The target was diadenosine tetraphosphate hydrolase, and its partner was a minibinder of 65 residues. The binding site spanned helices, strands and loops of the target, mixing hydrophobic patches with acidic and basic side chains.

Target sequence: MESKRRVVINFKDITYLKEGTVRQKEAHKVLLELNLFELLKNFNPILVGTIPINIDVESSDLDIICQSENHEDIVKVVREKYGKLPGFEVKTIPSYKNLKTTIITLEYKIFPIEIFVQNKLPEEQDSYLHMLVEYQVLLKEGEVFRSKIIALKQQGLKTEPAFAKLLNLEGNPYEALLTYGLQKGYIS

Starting binder sequence: MTKEEFLKKVDELYEQAGTKLSYYAEKPDGEVNVWFYIGPFDDYSSKEELKEAVEKNAKMFDEVQ

Backbone model:
Amino acid sequence: MESKRRVVINFKDITYLKEGTVRQKEAHKVLLELNLFELLKNFNPILVGTIPINIDVESSDLDIICQSENHEDIVKVVREKYGKLPGFEVKTIPSYKNLKTTIITLEYKIFPIEIFVQNKLPEEQDSYLHMLVEYQVLLKEGEVFRSKIIALKQQGLKTEPAFAKLLNLEGNPYEALLTYGLQKGYIS
Amino acid sequence: MTKEEFLKKVDELYEQAGTKLSYYAEKPDGEVNVWFYIGPFDDYSSKEELKEAVEKNAKMFDEVQ
């Protein structure tokens, strides 16, 4: 299997999953079967997390971040279409980092699916920025680094702490990784 | 941070975020450092999984000797 090492992924479009690993191809198929990105089109959906950058472990879910000013708008749309799917739940956190946050969860086939909603552009949300930094580090460092990240995650370390550990970043890993990405020009 | 402060903070954040609560704990110089995060990433798949992680990391505070 030959891959194009110089292709930069546009994470705002899920079509890159079609040419990926078996797990990424399954994710693409599931997202199309649900027509989920079309359903969410007015909420700026972006698939984030470990599957898009190929560092997922056995039980990794599909994480989708969205923007909505009025969270009931997106909740209504998703509940009407998928409210009877297994594991359907809505949880609202009144304020996290000064933003109301709503999380919609459901299950479809092999994937747990989470939709994370804030009134904030998805391109500015921490999870997107973390994924961009992680992606660029993986491109720069190569497959040995990727294997070390996966090994740390299998030992129970979460993703951002694992990256911070291998990059020798001190302090809060969730903040340190963003600072590192800014310094390297991976994010702006 | 003390063990009691850690456990209390976990309880408070769990009330807000459930299993979407994540954290990182380390003990570089005999003191335990802990940072908390809520977001759509490597969260815990169940309350039991989170509880096991918390109990495992709480033992760092007992390793001071």

The binder faced this site with the end of its first helix, two strands and the adjoining loops. All structures and binding effects described here were computed, and none was tested by experiment. Each variant was made from, and compared with, the best design so far, called the parent.

The first variant carried Gly39Ala, in the binder loop after the second strand, where the glycine only grazed the target's Phe116. It ranked far worse than the parent, and no reliable bound arrangement emerged. Glycine may have been needed to fit a tight space or to allow an unusual backbone turn.

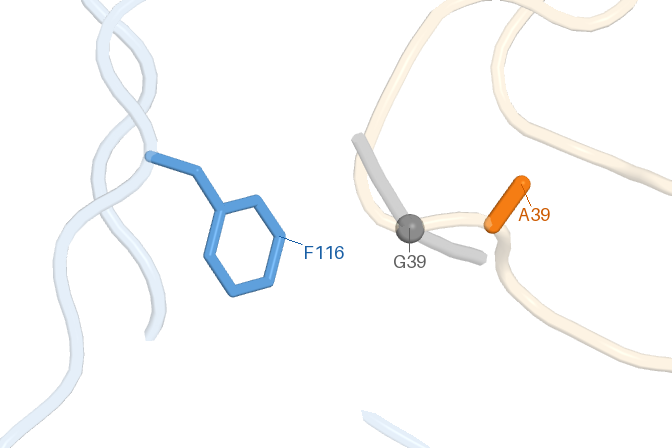
Gly39Ala near the target's Phe116, with the old residue in gray, the new one in orange and target residues in blue. Here and below, any dashes link polar atoms that lie close in one sampled model; the description keeps to bonds found in a majority of the models.

Gln16Leu changed a residue in the binder's first helix that rested against the target's Ile93. This variant was expected to be a much weaker binder, and its position on the target was uncertain. Leucine would ordinarily suit an isoleucine neighbor, so the contact did not explain the result.

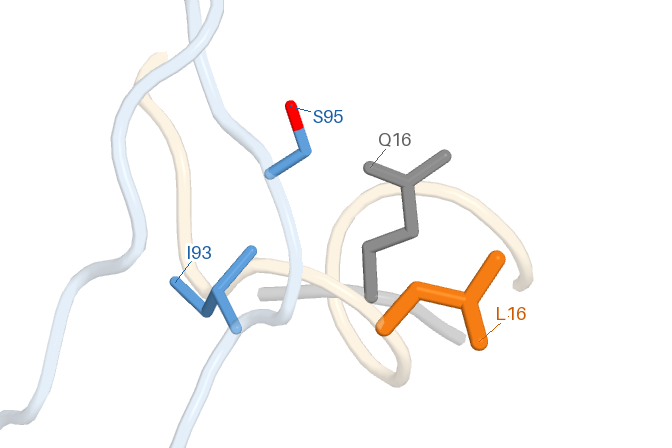
Gln16Leu overlaid on the parent's pose, with target residues Ile93 and Ser95.

On the binder's first strand, Tyr24Arg replaced a ring that lay against the target's Leu157, Pro161 and Pro173. The modelled interaction got far weaker, leaving no dependable complex. A flexible, charged side chain was probably a poor substitute for a flat ring on this nonpolar patch.

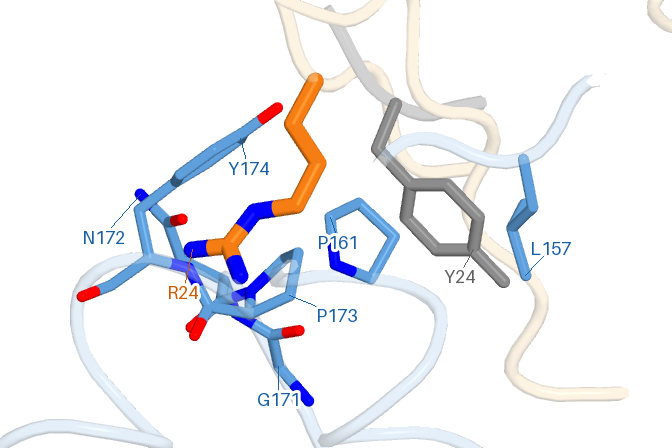
Tyr24Arg overlaid on the parent's pose, near the target's Leu157, Pro161 and Pro173.

Next came Asp42Trp. This binder loop aspartate formed a salt bridge with the target's Lys153 and hydrogen bonds with Thr159, while also touching Lys158 and bonding to it through the backbone. The variant was a far poorer predicted binder and could not be placed with confidence. Tryptophan likely gave up the carboxylate's interactions while adding considerable bulk.

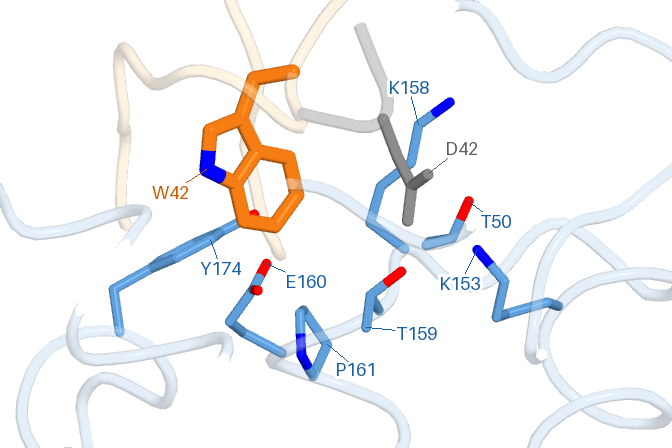
Asp42Trp overlaid on the parent's pose, near the target's Lys153, Lys158 and Thr159.

Gln16Asp put a shorter, acidic residue at the binder helix position that touched the target's Ile93. It ranked far worse, with no clear binding mode. A charge may have been costly to accommodate beside that hydrophobic side chain.

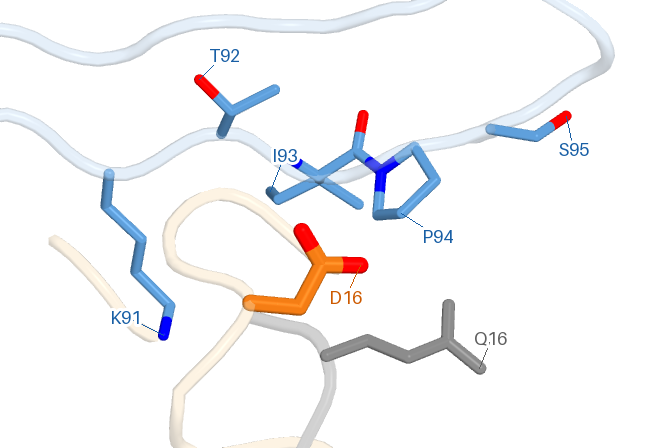
Gln16Asp overlaid on the parent's pose, with target residues Lys91 through Ser95.

Just past the same helix, Gly18Ser altered a binder loop residue in faint contact with the target's Lys91. A much weaker binder was expected, and the new contacts could not be established. Glycines at helix ends often adopt backbone angles that other residues disfavor, which might have mattered more than the contact.

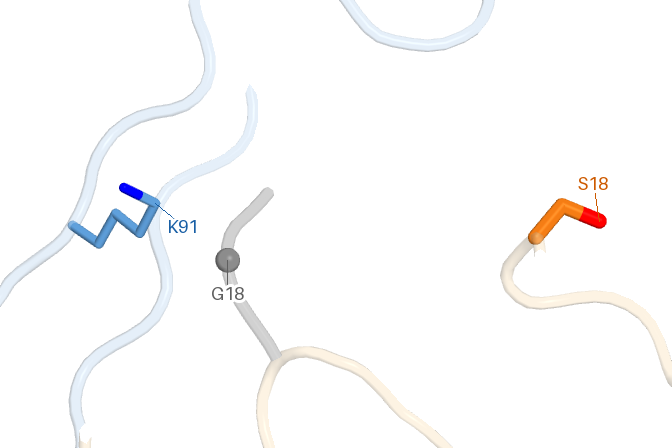
Gly18Ser overlaid on the parent's pose, beside the target's Lys91.

Two binder loop replacements, Ile38Tyr and Gly39Leu, were made together. Ile38 leaned on the target's Tyr96 and made a backbone hydrogen bond to it, while Gly39 brushed the target's Phe116. The pair ranked far worse and gave no trustworthy placement. Neither replacement could be blamed alone, although the result agreed with Gly39Ala in suggesting little tolerance for a side chain at position 39.

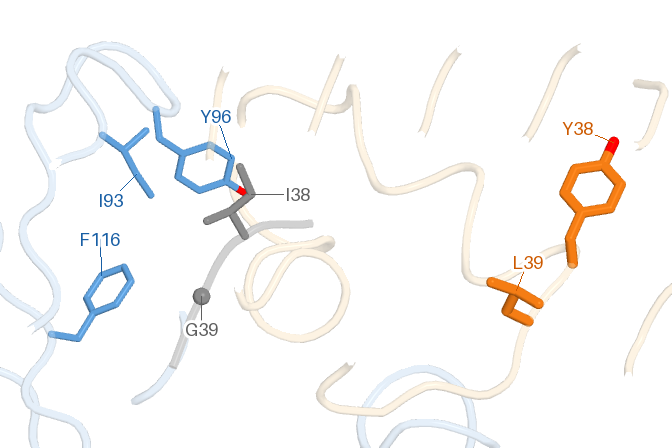
Ile38Tyr and Gly39Leu overlaid on the parent's pose, with target residues Ile93, Tyr96 and Phe116.

Pro40Tyr changed the next residue of the binder loop, which nestled among the target's Asp63, Ile65, Phe116 and Ser127. The modelled interaction became much weaker, and the bound geometry was unresolved. The compact proline probably both fitted this spot and held the loop in shape, roles that a large aromatic residue would struggle to fill.

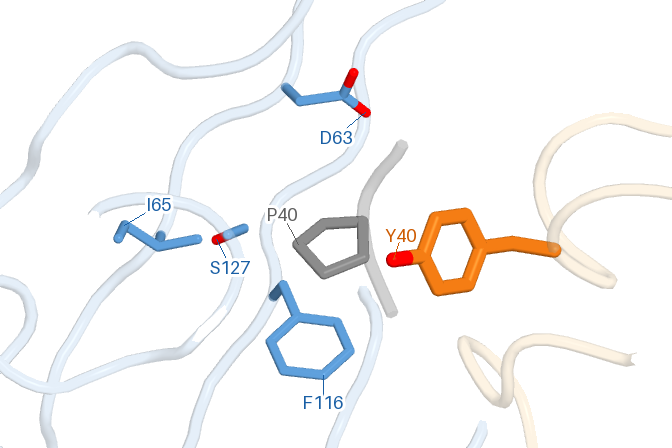
Pro40Tyr overlaid on the parent's pose, among the target's Asp63, Ile65, Phe116 and Ser127.

With Asp42Tyr, a different ring replaced the binder aspartate that engaged the target's Lys153, Lys158 and Thr159. The result was a far poorer predicted binder with no reliable orientation. Tyrosine's hydroxyl can form hydrogen bonds, but both aromatic replacements suggested that this lysine-flanked site preferred a small, negatively charged group.

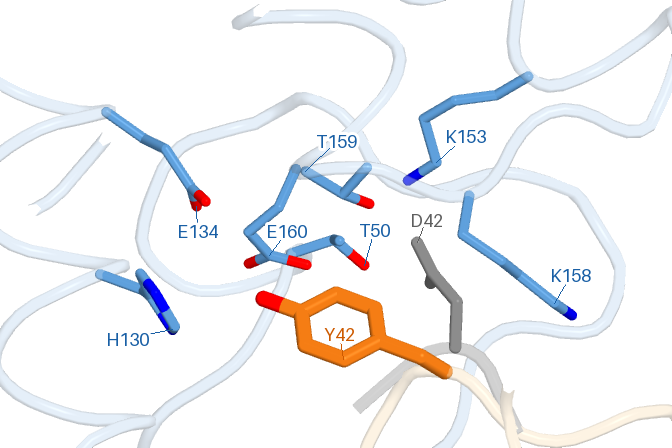
Asp42Tyr with nearby target residues, including Lys153, Lys158 and Thr159.

Tyr24Met placed a flexible, nonpolar side chain where the binder's tyrosine covered the target's Leu157, Pro161 and Pro173. It ranked far worse, and the complex was too uncertain to interpret. Hydrophobic character alone seemed insufficient here.

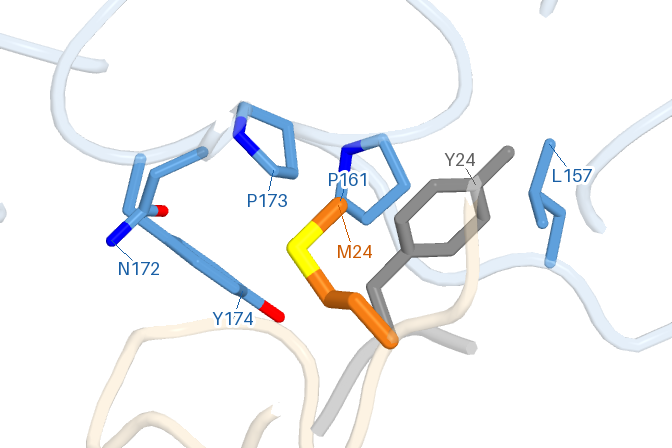
Tyr24Met overlaid on the parent's pose, near the target's Leu157, Pro161 and Pro173.

Tyr24Leu offered the same target patch a branched side chain in place of the binder's ring. This variant was expected to bind much more weakly and lacked a well-defined pose. Together, arginine, methionine and leucine pointed to a need for the ring itself, plausibly because aromatic faces stack well on prolines. The starting design remained the parent.

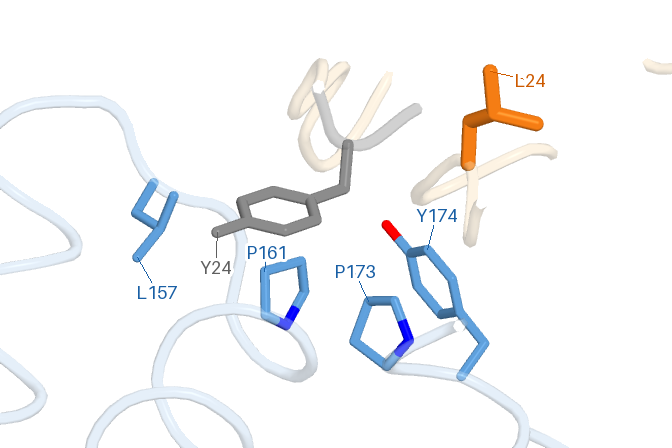
Tyr24Leu overlaid on the parent's pose, with target residues Leu157, Pro161, Pro173 and Tyr174.

Farther along the binder's first strand, Pro28Lys replaced a residue that had no consistent contact with the target. The modelled interaction got stronger, and this variant became the parent. Lys28 formed a salt bridge with Glu170 in a target loop, and elsewhere the binder's Asp42 gained packing against the target's Thr159. The lysine probably helped by reaching an unused charge without sacrificing an existing contact.

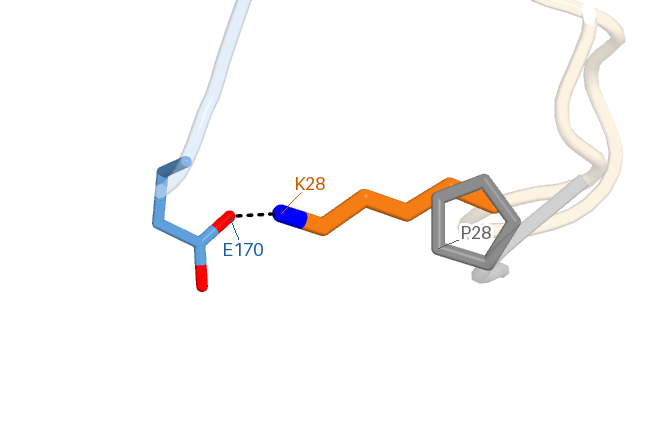
Pro28Lys with the target's Glu170.

On this parent, Ala17Val enlarged a binder helix residue that lightly touched the target's Lys91 and Ile93. It ranked worse, so alanine stayed. Val17 did pack against Ile93, and the binder's Tyr37 gained a hydrogen bond to the target's Asn172. However, Tyr37 lost contact with the target's His130, and the binder's Asp42 lost both its salt bridge to Lys153 and its packing against Thr159. The extra bulk may have shifted the binder, improving one local contact at the expense of distant ones.

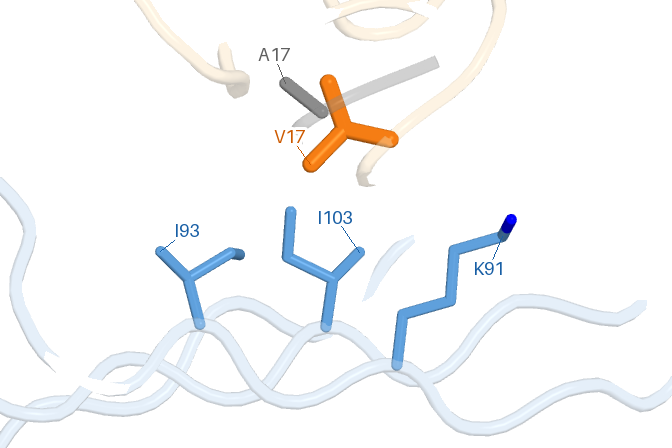
Ala17Val with target residues Lys91, Ile93 and Ile103.

Phe41Gly and Asp43Ser were combined in the binder loop. Phe41 lay against the target's Val48, Gly49, Asp63, Ser127 and Glu160, while Asp43 sat close to the target's Asp61 and Glu114. The variant was a better predicted binder, and both replacements joined Lys28 in the parent.

Gly41 made a backbone hydrogen bond to the target's Asp63, and Ser43 only skimmed the target's Asp61, Glu114 and Lys158. The binder's Pro40 also gained contact with the target's Val48. Serine likely relieved repulsion between acidic groups, and glycine may have let the loop settle closer, but their separate contributions remained unknown.

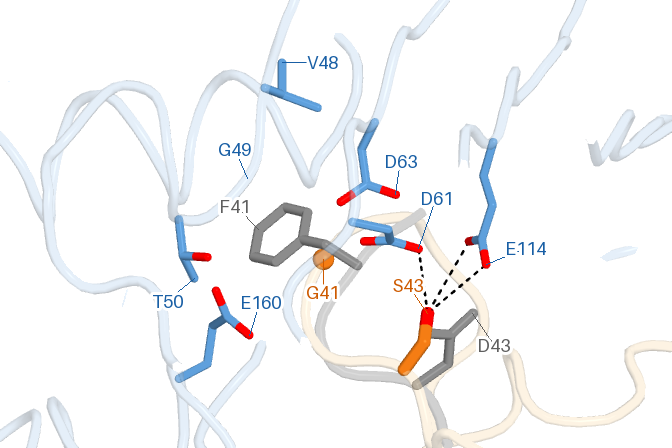
Phe41Gly and Asp43Ser with target residues including Val48, Asp61, Asp63 and Glu114.

Gln16Leu was then made in this parent, where the binder's glutamine still rested on the target's Ile93. This time the variant was expected to be a stronger binder, and the replacement was kept. Leu16 also packed against Ile93, plausibly making a better hydrophobic match. The same replacement had ranked far worse in the starting design, a reversal that the local contact did not explain. Perhaps the intervening replacements secured the binder in a position where leucine could help.

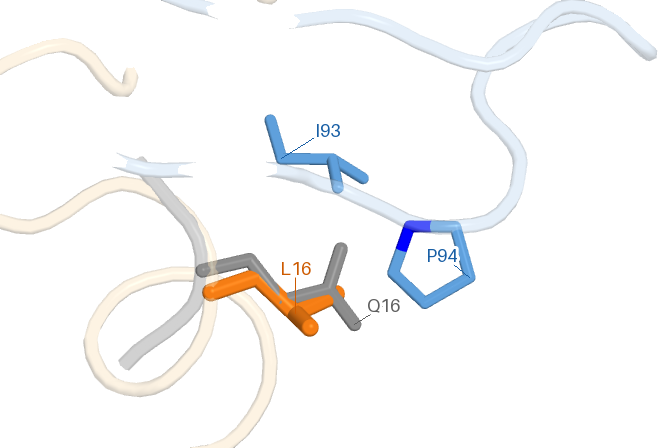
Gln16Leu with target residues Ile93 and Pro94.

That variant was the best overall. It carried Gln16Leu, Pro28Lys, Phe41Gly and Asp43Ser, ranked far better than the start, and had a confidently predicted interface.

Final binder sequence: MTKEEFLKKVDELYELAGTKLSYYAEKKDGEVNVWFYIGPGDSYSSKEELKEAVEKNAKMFDEVQ

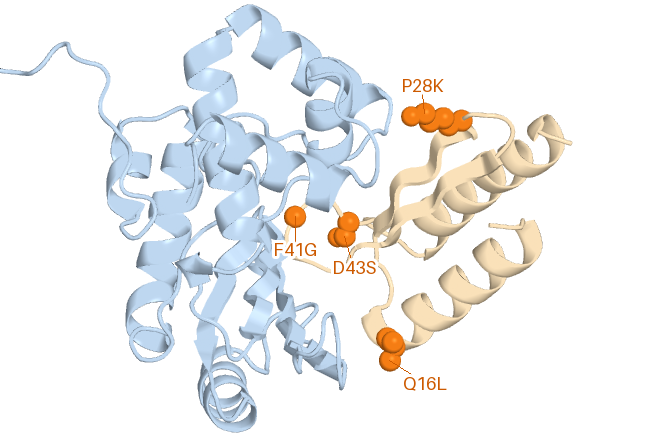
The final complex, with the target in pale blue, the binder in pale orange and the side chains that differ from the start as orange spheres.

Against this target, the predictions favored a binder loop of compact residues with carefully placed charge. Gly39 and Pro40 suited the surface around the target's Phe116, and Asp42 supplied an acid for the target's Lys153, Lys158 and Thr159. Gly41 and a neutral Ser43, tested only as a pair, suited the acidic region formed by the target's Asp61, Asp63 and Glu114. Outside that loop, the predictions favored an aromatic ring at binder position 24 for the target's prolines and a positive charge at 28 for its Glu170. Leucine at 16 was preferred only with the other retained replacements present.

Several further contacts appeared in the final model but were never probed individually. The binder's Lys20 paired with the target's Glu114, and its Ser22 hydrogen-bonded to the target's Tyr174. Binder residues Trp35, Tyr37, Ile38 and Tyr44 provided packing around the target's Pro173, His130, Tyr96 and Lys158, respectively.

The predictions disfavored replacing the binder's glycines at 18 and 39, removing the ring at 24, placing an acid at 16, adding bulk at 17, and putting large aromatic residues at 40 or 42.